# Mutating a minibinder against a Frigoribacterium DUF4287 domain-containing protein

Target: MDGQGGDDRRRRPVISDARLASGTGRSSEQWFALLDGAGATRLSHAQIARLLVDEHEVPGWWAQSITVRYEQARGMRLPGQQPDGTFTVAVSRSLRGEPLELLDLSVERFAEFAGGAPHSTSRAAAHPTARWRLDGDVRLQLMVSPGAGGKCSVSLTQSRLRLPERVEPAREAMTRAFRVMGDRQN

Starting binder: NNEEKLMEELEEFIEQYGFAMDAIEDAAEEIEDKEDREEFLEEMEKKLERMIDDFMEEFEEEMEEQ

The binder's two helices lie across the target's strands and neighbouring loops, a surface rich in serine and arginine. All structures and outcomes here come from computation, not experiment. Mutations are always in the binder, and each mutant is compared with the current lead, initially the starting design.

## E11R+D53S

Problem: E11 packs against target A90, V91 and S92 and hydrogen-bonds to the S92 backbone, while D53 hydrogen-bonds to target H127. What follows from replacing both?

Solution: The mutant is predicted to bind far worse, with no reliable pose. Either mutation could be responsible.

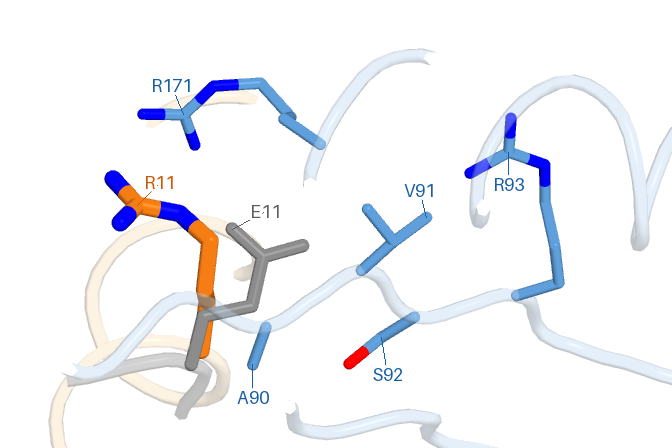
E11R near target A90, V91 and S92, with the old side chain gray, the new one orange and target residues blue. Each close-up shows one of several predicted models, with close polar atoms joined by dashes; some don't hold up in repeat predictions, and the text doesn't count them.

## D26S+E61K

Problem: D26 forms salt bridges with target R139 and R160, and E61 with target R19. How much do these charges matter?

Solution: Predicted binding is essentially unchanged, and the lead stays. The new residues only graze R160 and R19, so these bridges seem dispensable.

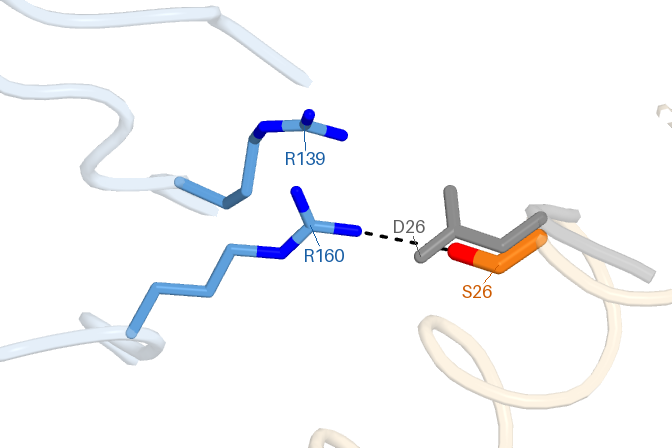
D26S beside target R139 and R160.

## L10N+E60Y

Problem: L10 rests on target S92, and E60 on target G147. How do an amide and an aromatic ring fare there?

Solution: The modelled interface deteriorates, leaving no dependable pose to show which mutation matters.

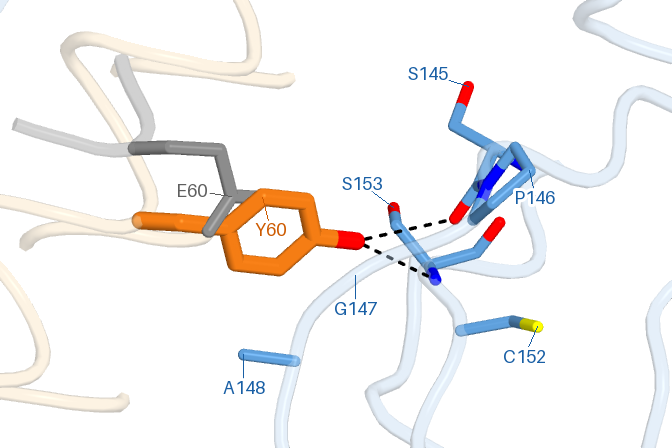
E60Y near target P146, G147 and A148.

## E49Q+E65T

Problem: E49 touches target A126, and E65 pairs with target R19. What happens when both become neutral?

Solution: The pair is predicted to stabilize the complex and becomes the current lead. Q49 packs against target A125 and H127 and hydrogen-bonds to the H127 backbone, while T65 has no lasting contact. A closer grip on that loop may explain the gain, though neither mutation is tested alone.

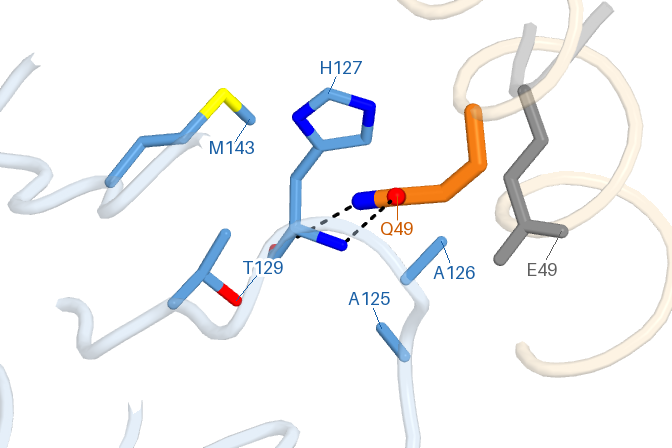
E49Q beside target A125, A126 and H127.

## I52Y

Problem: I52 packs against target H127 and M143. What does tyrosine do here?

Solution: Predicted binding is far worse, and no convincing pose emerges. The ring is probably too bulky for this space.

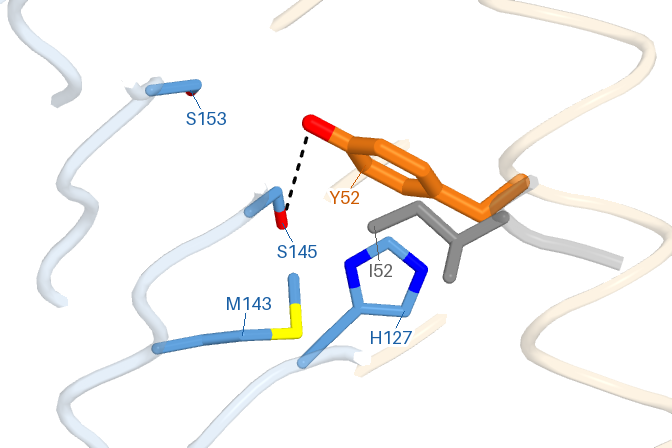
I52Y near target H127 and M143.

## E62P

Problem: E62, late in the second helix, touches target I15 and pairs with target R19. What is the effect of proline?

Solution: The modelled interface deteriorates sharply, and the pose is uncertain. Proline lacks a backbone amide hydrogen and may disrupt the helix.

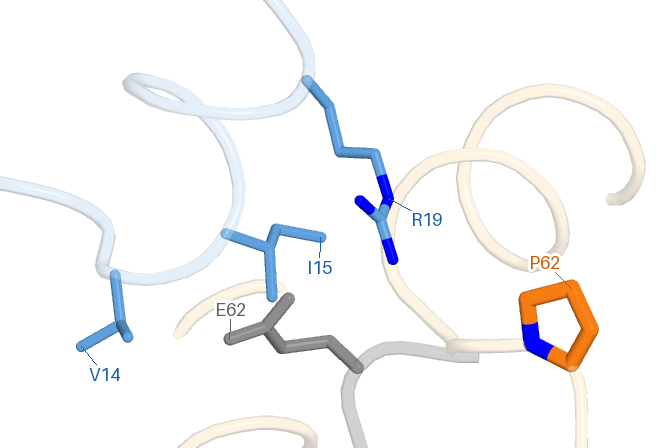
E62P near target I15 and R19, with the mutant overlaid on the earlier design's pose.

## E62Q

Problem: What if the same E62, with its contacts to target I15 and R19, becomes glutamine?

Solution: The mutant is predicted to bind about as well, so the lead is kept. Q62 has no persistent contact, suggesting that proline's cost lies in something other than the lost charge.

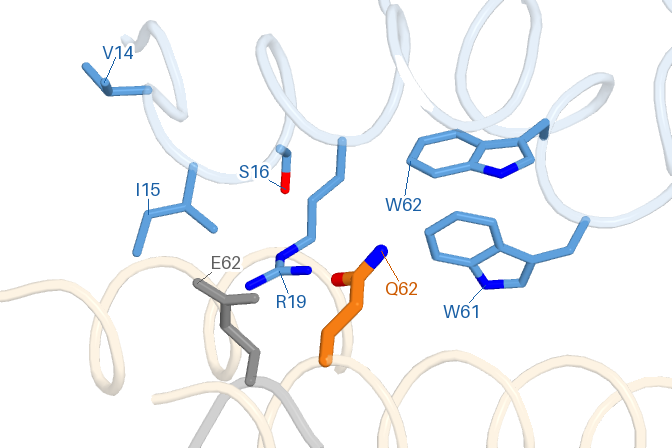
E62Q near target I15 and R19.

## L6G

Problem: L6 leans on target I15. What does removing its side chain do?

Solution: This is predicted to destabilize the complex. G6 makes no stable contact, and glycine probably both sacrifices hydrophobic packing and loosens the helix.

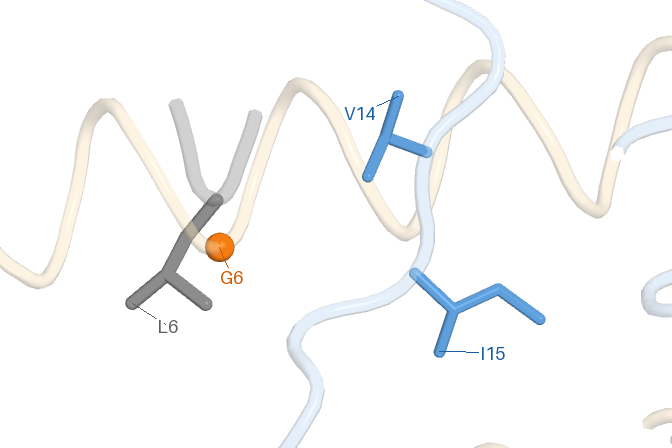
L6G beside target V14 and I15.

## I14M

Problem: I14 sits against target A90 and S155. How does an unbranched side chain compare?

Solution: The modelled interface improves, giving a new lead. M14 packs against target M143 and S155, and its flexibility may let it settle better onto the strands.

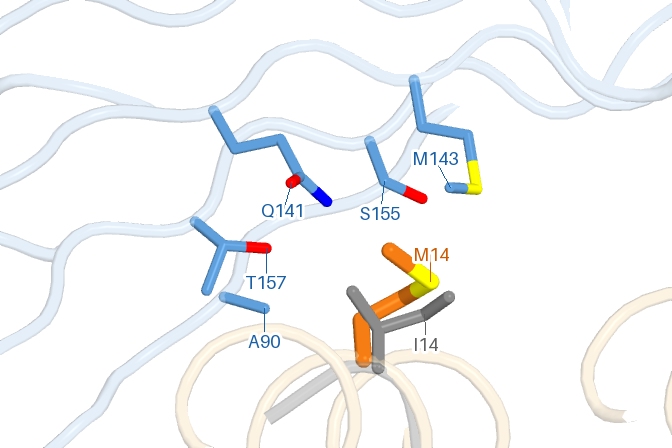
I14M among target A90, M143 and S155.

## D53S

Problem: D53 hydrogen-bonds to target H127. What does serine do on its own?

Solution: The mutant is predicted to bind far worse and lacks a trustworthy pose. Serine may be too short to reach H127, or the charge may matter. This mutation alone could account for the E11R+D53S result.

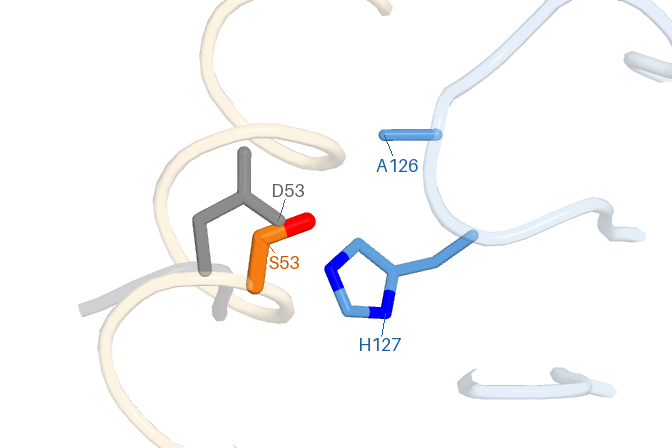
D53S near target A126 and H127, with the mutant overlaid on the earlier design's pose.

## E62Y

Problem: In the current lead, E62 forms a salt bridge with target R19. What changes with an aromatic ring?

Solution: Predicted binding worsens. Y62 packs against target A18 and R19, but binder L6 and F55 lose target I15. The ring may win its contacts by displacing more useful ones.

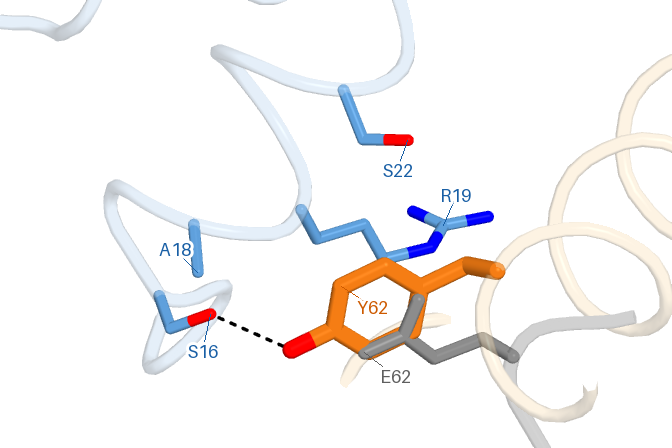
E62Y near target A18 and R19, with the old binder overlaid on the new pose.

## E45W

Problem: E45 hydrogen-bonds to target S122 and T129. How does tryptophan fare?

Solution: It is predicted to destabilize the complex greatly. W45 merely brushes target R131, and binder E25 loses its bridges to target R133 and R139. The large ring apparently suits this polar patch poorly.

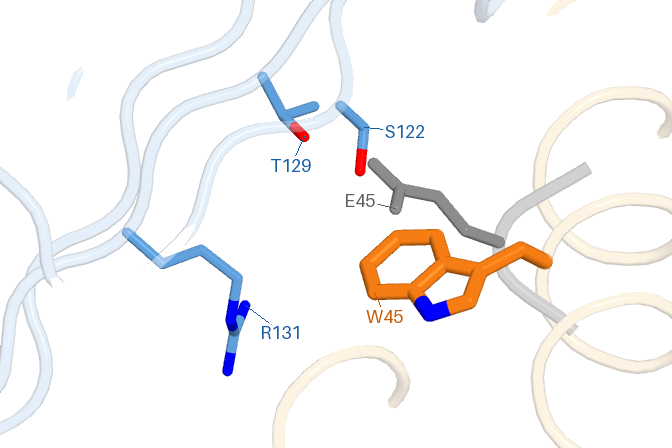
E45W near target S122, T129 and R131.

## L10D+D54E

Problem: L10 touches target S92, while D54 has no regular partner in the current lead. What do these two mutations bring?

Solution: The modelled interface deteriorates. D10 hydrogen-bonds to target S92, S153 and S155, E54 stays unengaged, and binder L6 loses target I15. Stripping water from a polar group at position 10 may be costly, which would also fit L10N, but neither is tested alone.

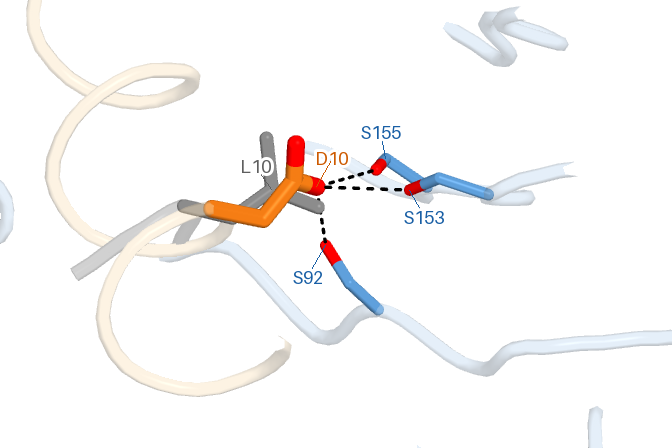
L10D among target S92, S153 and S155.

## G18A

Problem: G18 lies at the edge of contact with target T157 and S159. What does a methyl group change?

Solution: The mutant is predicted to bind better and takes the lead. A18 packs against T157, and binder I52 regains target M143. Alanine likely fills a small gap while steadying the helix.

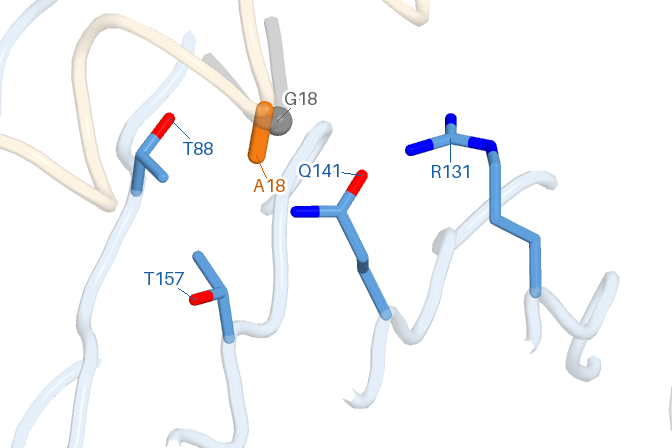
G18A near target Q141 and T157.

## E11N+I52V+E57K

Problem: E11 lies along target A90 to S92, bonding to the S92 backbone. I52 touches target H127 and M143, and E57 has no consistent contact. What happens when all three change?

Solution: The modelled interface improves, and all three are kept. N11 hydrogen-bonds to the backbones of A90 and S92 and to the S92 side chain. V52 retains both contacts, and K57 stays free. An amide can both donate and accept hydrogen bonds, which suits an exposed strand, but the credit cannot be divided.

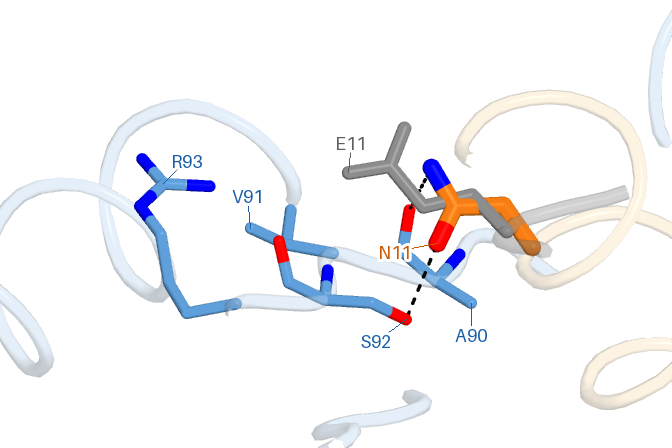
E11N alongside target A90, V91 and S92.

## What the target wants

The best design carries E11N+I14M+G18A+E49Q+I52V+E57K+E65T and is predicted to bind far better than the start, with a confidently modelled interface.

Final binder: NNEEKLMEELNEFMEQYAFAMDAIEDAAEEIEDKEDREEFLEEMEKKLQRMVDDFMKEFEEEMETQ

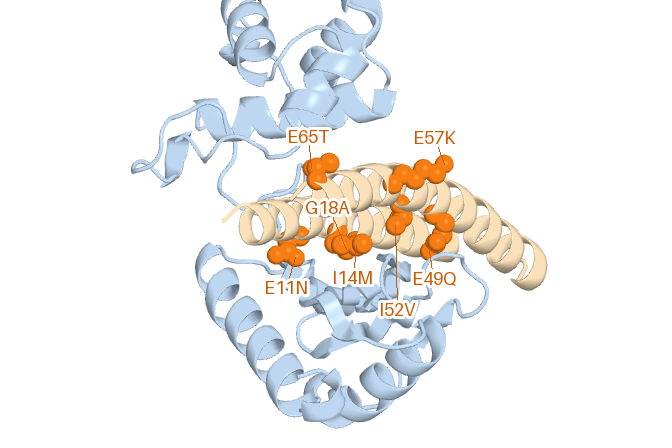
The final complex, with the target pale blue, the binder pale orange and mutated side chains as orange spheres.

On the binder's first helix, the predictions favor leucine at 6 against target I15, methionine at 14 against target M143, and alanine at 18 against target T157. Less certainly, they favor leucine at 10 and asparagine at 11 along the strand bearing target S92.

On the second helix, they favor aspartate at 53 for target H127 and glutamate at 45 for target S122. A modest aliphatic residue at 52 and probably glutamine at 49 complete the hold around H127.

The salt bridges from binder positions 26, 61, 62 and 65 appear expendable. The predictions argue against large aromatics at 45, 52 and 62, glycine at 6, serine at 53 and proline at 62.